The starting design is a 65-residue helical minibinder set against a GFA family protein from Pseudomonadota.

Target sequence: MKIEGKCACGEVQFELSEKPVMLGTCHCSRCRKAGASALAFVKGDTVSITAGREFVTTWKAVEPYKYDRFFCSRCGTSLGDLGGEHGTIPINAHCLDNDVPMEHAFHEFVSEKPSWLIIGDDAAQYPKHPPMPGNEP

Starting binder: QDELDELLKSLSEEFQEFFKEFKKNFFRRRRKKKKNPTKKDEEEDEELLLEMMKVFIEMFQKGPQ

The predicted pose of the binder on its target:
């Protein structure tokens, strides 16, 4: 199966060779401000940029934040780390152009959700990010 | 027993409790869609849960942001 995605202006294009593992919604202020709350979690080695790599712009993380953000320089669309070949990466689910049935599994950082936004599904909700898996018990 | 349980036992206690609750929610929603799952359905659900756990491990070792 081949899934196609692109930014709003169409200059950056990419494809997935497998459907995402799951969807999640991050309600933290950074994701909301970036327009990147709707996340598709994909295996990095299934993602290929097919056009417009020169328009992919990086906003480097500034302490205390760990993650760079990636967006189209022409239209501002958040993309996700499309160049991450190893492991799992989050991409902007709204960039996907095919209707792919996927499990929307969770909401995180619900403690930062604005009061006017109503969650209407029954996916799991977490006040912050899930606990770190490798932390000491 | 199964691969999911073995992997989960190797992780922090906080993560184990989180994933236990996540799994309860997952199966509750799947059973709303299909109340009488076959053995094959259960195997497919467990495989999907394993993949989801791998996602959480990879993404949240670095923090969600």
């Amino acid at each position: 199966m081949k899934i196609e995605g692109k930014c709003a202006c169409g200059e950056v294009q990419f494809e997935l060779s497998e459907k995402p593992v799951m969807l999640g919604t991050c309600h933290c202020s950074r994701c909301r401000k970036a327009g990147a709350s709707a996340l598709a979690f994909v295996k990095g080695d299934t993602v290929s940029i097919t056009a417009g790599r020169e328009f992919v712009t990086t906003w480097k993380a500034v302490e205390p934040y760990k993650y760079d953000r990636f967006f189209c320089s022409r239209c501002g669309t958040s993309l996700g780390d499309l160049g991450g070949e190893h492991g799992t990466i989050p991409i902007n689910a709204h960039c996907l152009d095919n209707d792919v049935p996927m499990e929307h599994a969770f909401h995180e950082f619900v403690s930062e959700k604005p009061s006017w936004l109503i969650i209407g599904d029954d996916a799991a909700q977490y006040p912050k990010h899930p606990p770190m898996p490798g932390n000491e018990p | 027993q199964d691969e999911l349980d073995e992997l989960l036992k190797s992780l922090s206690e906080e993560f184990q409790e989180f994933f236990k609750e996540f799994k309860k929610n997952f199966f509750r929603r799947r059973r709303k869609k299909k109340k009488n799952p076959t053995k094959k359905d259960e195997e497919e659900d467990e495989e999907l849960l394993l993949e989801m756990m791998k996602v959480f491990i990879e993404m949240f070792q670095k923090g969600p942001q």

Binder helix 3 lays V55, F56 and M59 against a largely hydrophobic surface that includes target V21, M22, F41 and F106. Helix 2 rests F18 on target Y126, P130 and P131, and offers basic side chains to target E103 and D122. However plausible they seem, all structures and binding effects here are predictions, not measurements. Each design mutates the parent, the best binder so far, and is compared with it.

## Design 1

The mutations are F15M, R30H, Q61E and Q65N. In the parent, F15 and Q61 touch target P133, R30 pairs with target E103, and Q65 leans on target Y67. Predicted affinity is essentially unchanged, and the parent stays. H30 replaces the salt bridge with a hydrogen bond and M15 keeps its contact, while E61 and N65 have no steady partner. The lost contacts probably contribute little.

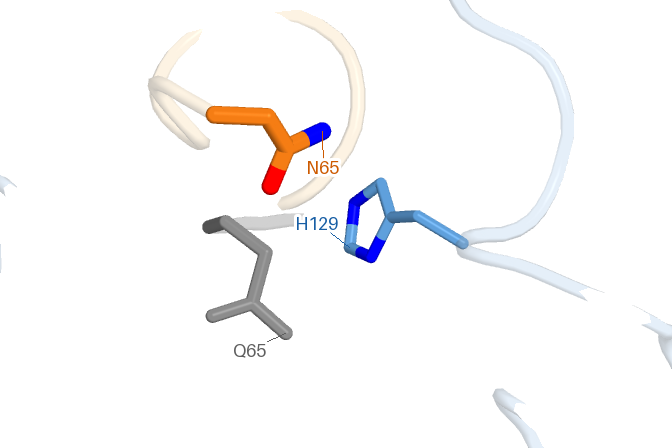
Q65N near target H129, with the old binder overlaid on the new pose; close-ups show old side chains in gray, new ones in orange and target residues in blue. These views use one predicted model apiece and draw its polar contacts as dashes; the text counts only contacts that most of the models share.

## Design 2

F15Y, N25H, F56L and K62R alter residues that touch, respectively, target P133; D122 and A124; M22, F106 and P130; and Y67. The set is predicted to be tolerated, without gain, and is not kept. R62 adds a hydrogen bond to the backbone of target K66 and a salt bridge to target D81, but the smaller L56 loses target P130. Gains and losses may cancel.

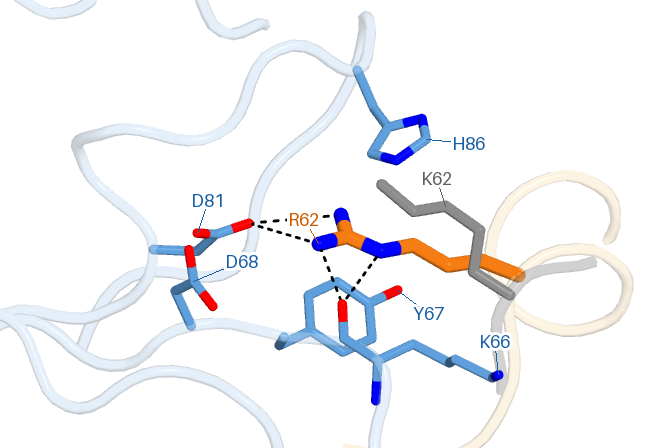
K62R with target K66, Y67, D81 and H86.

## Design 3

F18I changes the ring lying on target Y126, P130 and P131, and Q65L the terminal residue beside target Y67. Predicted binding is about the same, so the parent stands. L65 enters a hydrophobic patch formed by target C26, L39, F41, Y67 and P90, while I18 retains only target Y126. Better burial at the tail may offset poorer packing along helix 2.

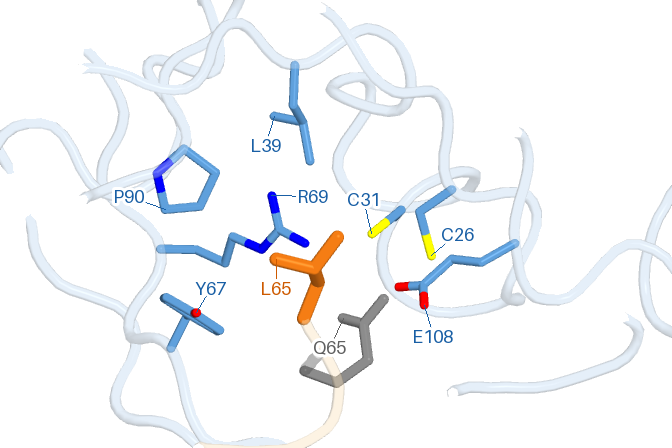
Q65L among target C26, C31, L39, Y67 and P90.

## Design 4

L11F, F18M, R29Y and V55L come together. L11 touches target P133, F18 covers target Y126 and nearby prolines, R29 pairs with target E103, and V55 nestles among target V21, M22, F41 and T88. The predicted effect is negative, and the set is dropped. No reliable pose emerges. Losing the arginine's charge or crowding the valine's site could be responsible.

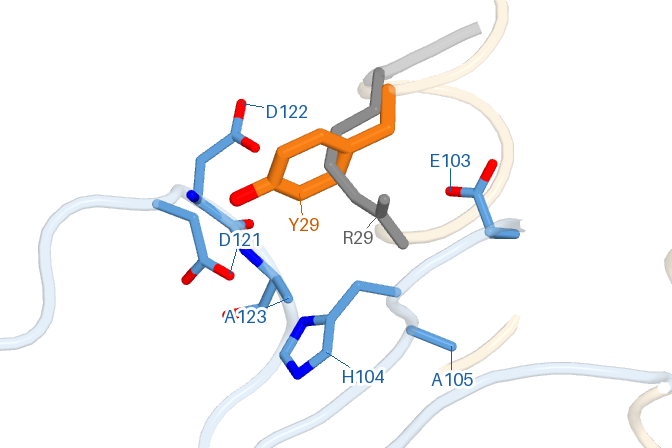
R29Y overlaid on the parent's pose, near target E103, H104 and D122.

## Design 5

R30I replaces a salt-bridge partner of target E103, and F56Y alters the ring against target M22, F106 and P130. The pair is expected to reduce affinity and is discarded. The binder's placement becomes uncertain. Since design 1 tolerates histidine at position 30, suspicion falls on burying a hydroxyl at 56, though isoleucine may also suit the acidic surface poorly.

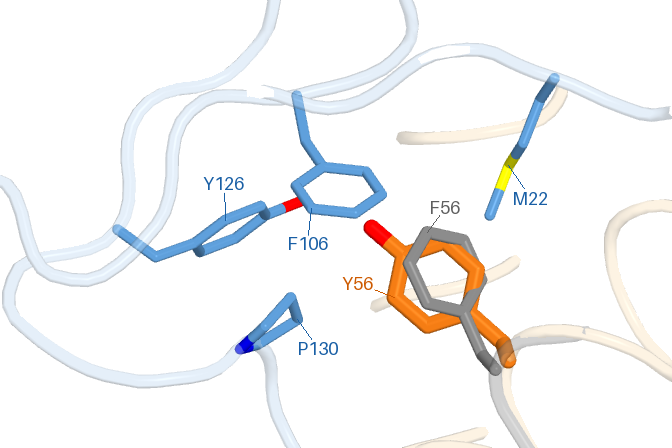
F56Y with target M22, F106, Y126 and P130.

## Design 6

This design carries F15W, E58D, M59L and G63E. Beforehand, F15 touches target P133, E58 hydrogen-bonds to target T88, M59 packs against target F41 and P90, and G63 grazes target Y67. The predicted effect is neutral, leaving the parent in place. D58 preserves the bonds to the side chain and backbone of target T88, and L59 still meets target F41. These conservative swaps apparently retain the necessary chemistry.

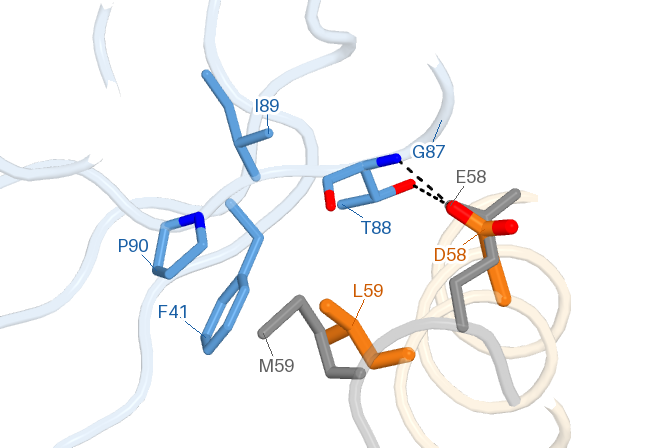
M59L and E58D with target F41, G87, T88 and P90.

## Design 7

E13P changes a residue with no steady target contact; F60M changes one touching target F106, E108, H129 and P130. Both together are predicted to be tolerated, with no advantage, and the parent remains. M60 gives up target F106 and E108 but lies along target H129, P130 and P133, suggesting that a flexible nonpolar chain can stand in for the ring.

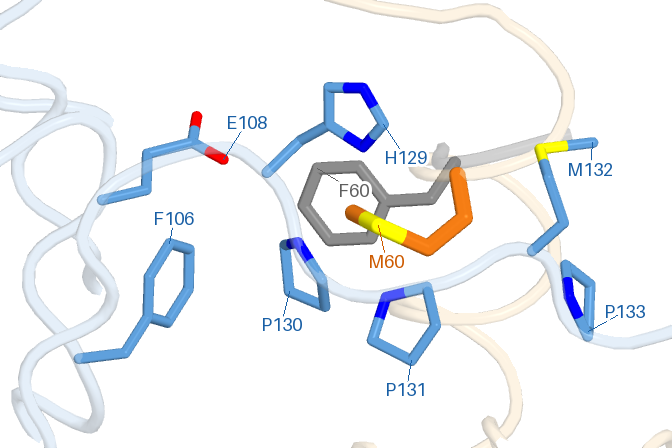
F60M with target F106, E108, H129, P130 and P133.

## Design 8

F22Y alters the ring on target A105, while K62R and Q65I alter residues on target Y67. Predicted affinity is higher, and this design becomes the parent.

Y22 gains a hydrogen bond to the backbone of target A105, and R62 one to the backbone of target K66. I65 settles among target C31, L39, F41, Y67 and P90. The gain may come from joining these backbone bonds with hydrophobic burial, here without shrinking F18 or F56 as designs 3 and 2 do. No mutation can claim it alone.

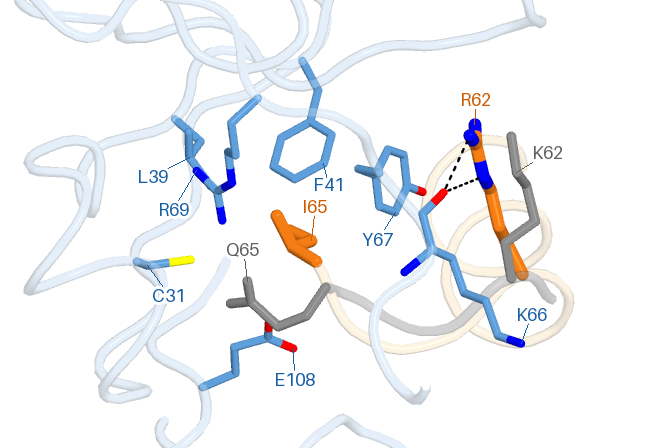
Q65I and K62R with target C31, L39, F41, K66 and Y67.

## Design 9

The mutations are E13P, N25H, K33R and F60M. In the new parent, E13 has no steady partner, N25 only brushes target D122 and A124, K33 pairs with target E103, and F60 rests on target P130 and P131. The combination is predicted to be advantageous and is carried forward.

H25 hydrogen-bonds to the backbone of target D122 and packs against target A124, while R29 gains bonds to target D122 and H104. R33 and M60 keep their predecessors' partners. Firmer anchoring of helix 2 is a plausible cause, although all but K33R appear in earlier neutral designs, so context may matter.

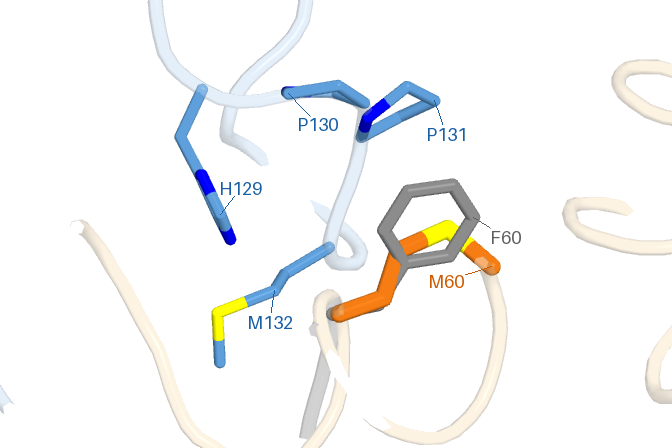
F60M beside target H129, P130, P131 and M132.

## Design 10

F15M, L48F, E51M and V55K are combined. F15 skims target P131 and M132, L48 touches target E103, E51 skims target V21 and K43, and V55 fills its site by target M22 and F41. Predicted binding is far weaker, and the parent is retained. The complex has no dependable arrangement, perhaps because lysine brings a long, charged chain into a compact hydrophobic site.

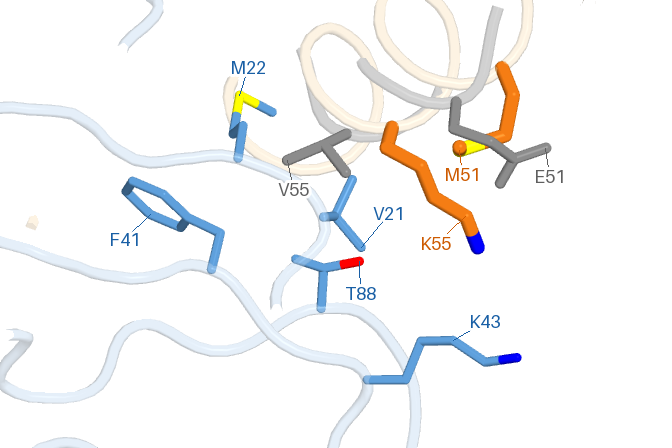
V55K and E51M with target V21, M22, F41, K43 and T88.

## Design 11

F18L, L48D and V55P replace residues that touch, in turn, target Y126 and P131, target E103, and the site around target F41. They are predicted to be severely damaging and are dropped. The pose cannot be established. Proline probably disrupts helix 3, and aspartate may repel target E103.

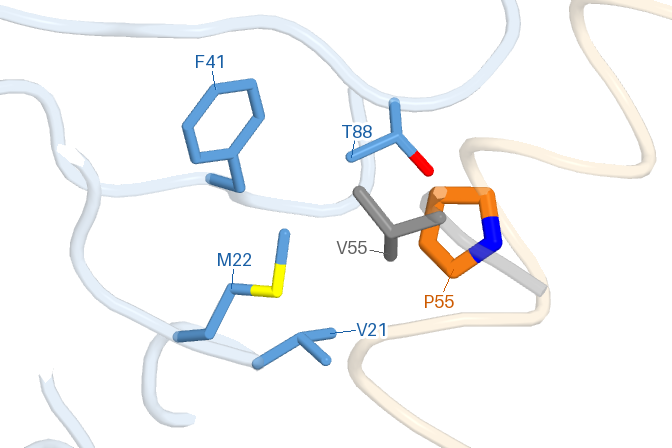
V55P overlaid on the parent's pose, with target V21, M22, F41 and T88.

## Design 12

Here the mutations are F15L, F26D, R29E and F56Y. F15 lightly touches target P131 and M132, F26 lies on target E103, R29 bridges target E103 and D122, and F56 contacts target M22, A105, F106 and P130. Predicted affinity is much lower, so none is kept. No trustworthy pose is found. The new carboxylates would face an acidic patch, a likely source of repulsion, and the hydroxyl at 56 recurs from design 5.

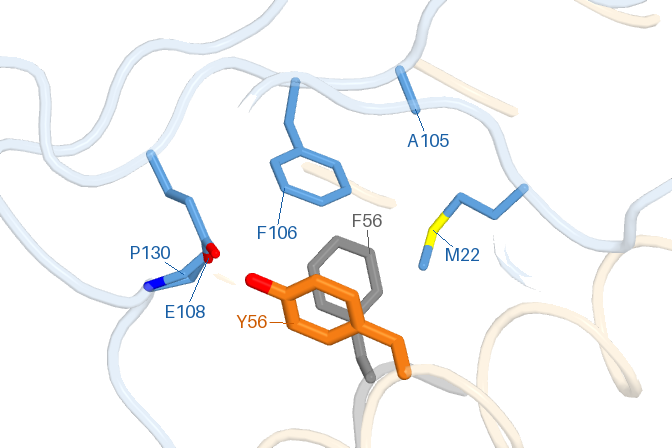
F56Y with target M22, A105, F106, E108 and P130.

## Design 13

F18E, Y22S and F56I act on aromatic residues touching target Y126 and P131, target A105 and A124, and the surface around target M22 and F106, respectively. The predicted effect is strongly negative, and the parent stays. E18 and S22 make no lasting contact, and I56 reaches only target M22. Losing so much nonpolar packing, along with the tyrosine's hydrogen bond, probably explains the decline.

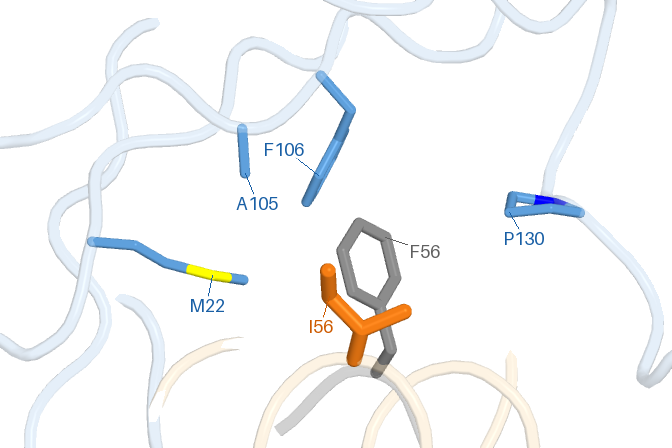
F56I with target M22, A105, F106 and P130.

## Design 14

E14K, F15Y, V55S and M60F are introduced. E14 and F15 graze the target's P131–P133 stretch, V55 contacts target V21, M22, F41 and T88, and M60 covers target P130 and P131. The set is expected to reduce affinity and is not adopted. S55 hydrogen-bonds to target T88 but loses the valine's hydrophobic partners, whereas the other positions maintain contact. The new bond seems a poor exchange for that packing.

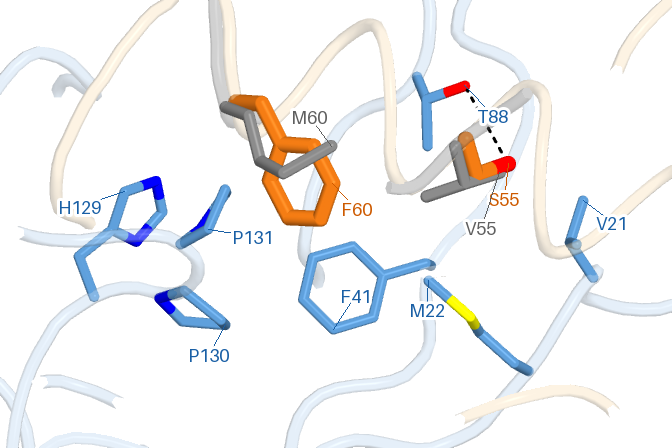
V55S and M60F with target V21, M22, F41, T88, P130 and P131.

## Design 15

L48R, F56L and E58N change the residues against target E103, against target M22, A105, F106 and P130, and bonded to target T88, respectively. Predicted binding is much weaker, and the design is set aside. R48 bonds to the backbone of target V21, L56 retains only target M22 and F106, and N58 loses the hydrogen bonds. Because design 2 tolerates F56L, the changes at 48 and 58 are likelier causes, perhaps compounded by the smaller leucine.

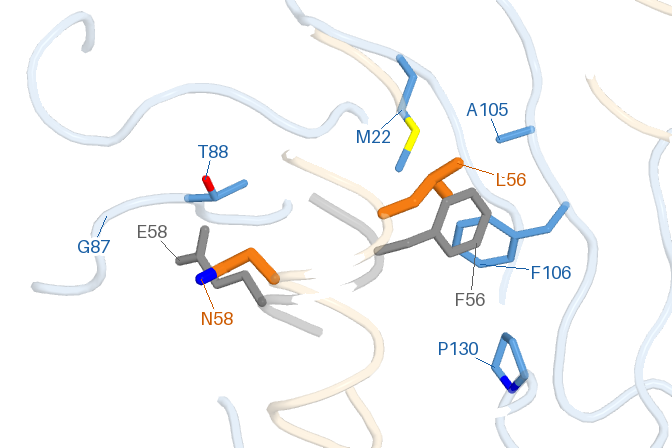
F56L and E58N with target M22, G87, T88, A105 and F106.

## Design 16

L4I lies in helix 1 and S12E in the following loop; neither position steadily touches the target in the parent. The pair is expected to enhance affinity, giving a new parent. I4 and E12 also lack steady partners, so contacts do not explain the gain.

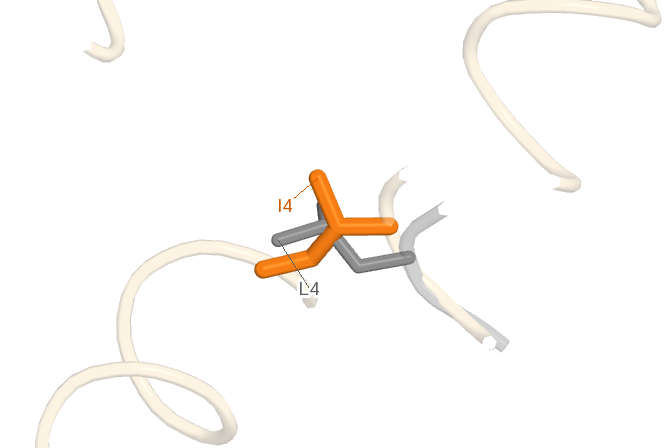
L4I, with no target residue near enough to be drawn.

## Design 17

Y22K, F26E, E51Q and E58D are made together. Y22 bonds to the backbone of target A105, F26 lies on target E103, E51 brushes target V21 and K43, and E58 bonds to target T88. The set is predicted to be highly damaging and is rejected. The binder has no well-defined position. With E58D tolerated in design 6, likelier causes are the loss of the tyrosine and a negative charge facing target E103.

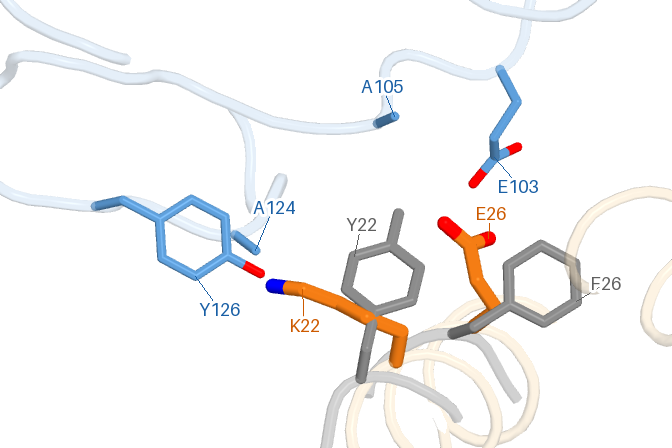
Y22K and F26E overlaid on the parent's pose, with target E103, A105, A124 and Y126.

## What the target asks of a binder

Design 16 is the best overall, with a confidently modelled interface and far stronger predicted binding than the start. It carries L4I, S12E, E13P, F22Y, N25H, K33R, F60M, K62R and Q65I.

Final binder: QDEIDELLKSLEPEFQEFFKEYKKHFFRRRRKRKKNPTKKDEEEDEELLLEMMKVFIEMMQRGPI

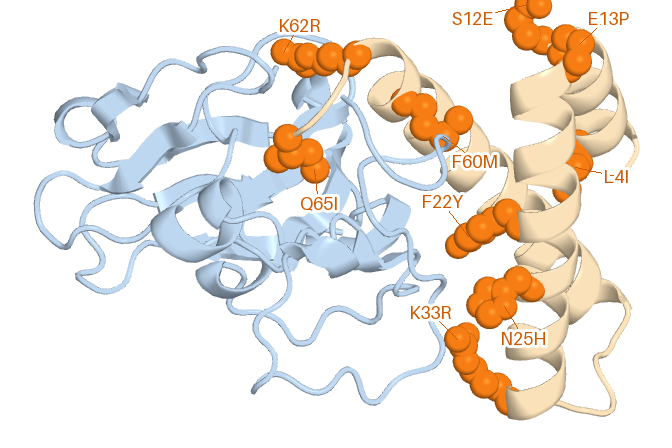
The final complex, with the target in pale blue, the binder in pale orange and side chains that differ from the start as orange spheres.

The predictions favor a hydrophobic face on binder helix 3: compact valine at 55 against target V21, M22 and F41, phenylalanine at 56 against target M22 and F106, and nonpolar chains at 59 and 60. A carboxylate at 58 holds target T88, arginine at 62 reaches the backbone of target K66, and isoleucine at 65 occupies the patch around target L39 and Y67.

On helix 2, they favor phenylalanine at 18 over target Y126 and P131, with tyrosine at 22 and histidine at 25 bonding to the target backbone. Basic residues at 29, 30, 32 and 33 complement target E103 and D122. Position 15 appears permissive among nonpolar and aromatic residues.

Because the mutations come in groups, individual preferences remain inferences. The predictions argue against acidic residues at binder positions 26, 29 and 48, removing the ring at 22, adding a hydroxyl at 56, and placing a polar, charged, larger or helix-breaking residue at 55.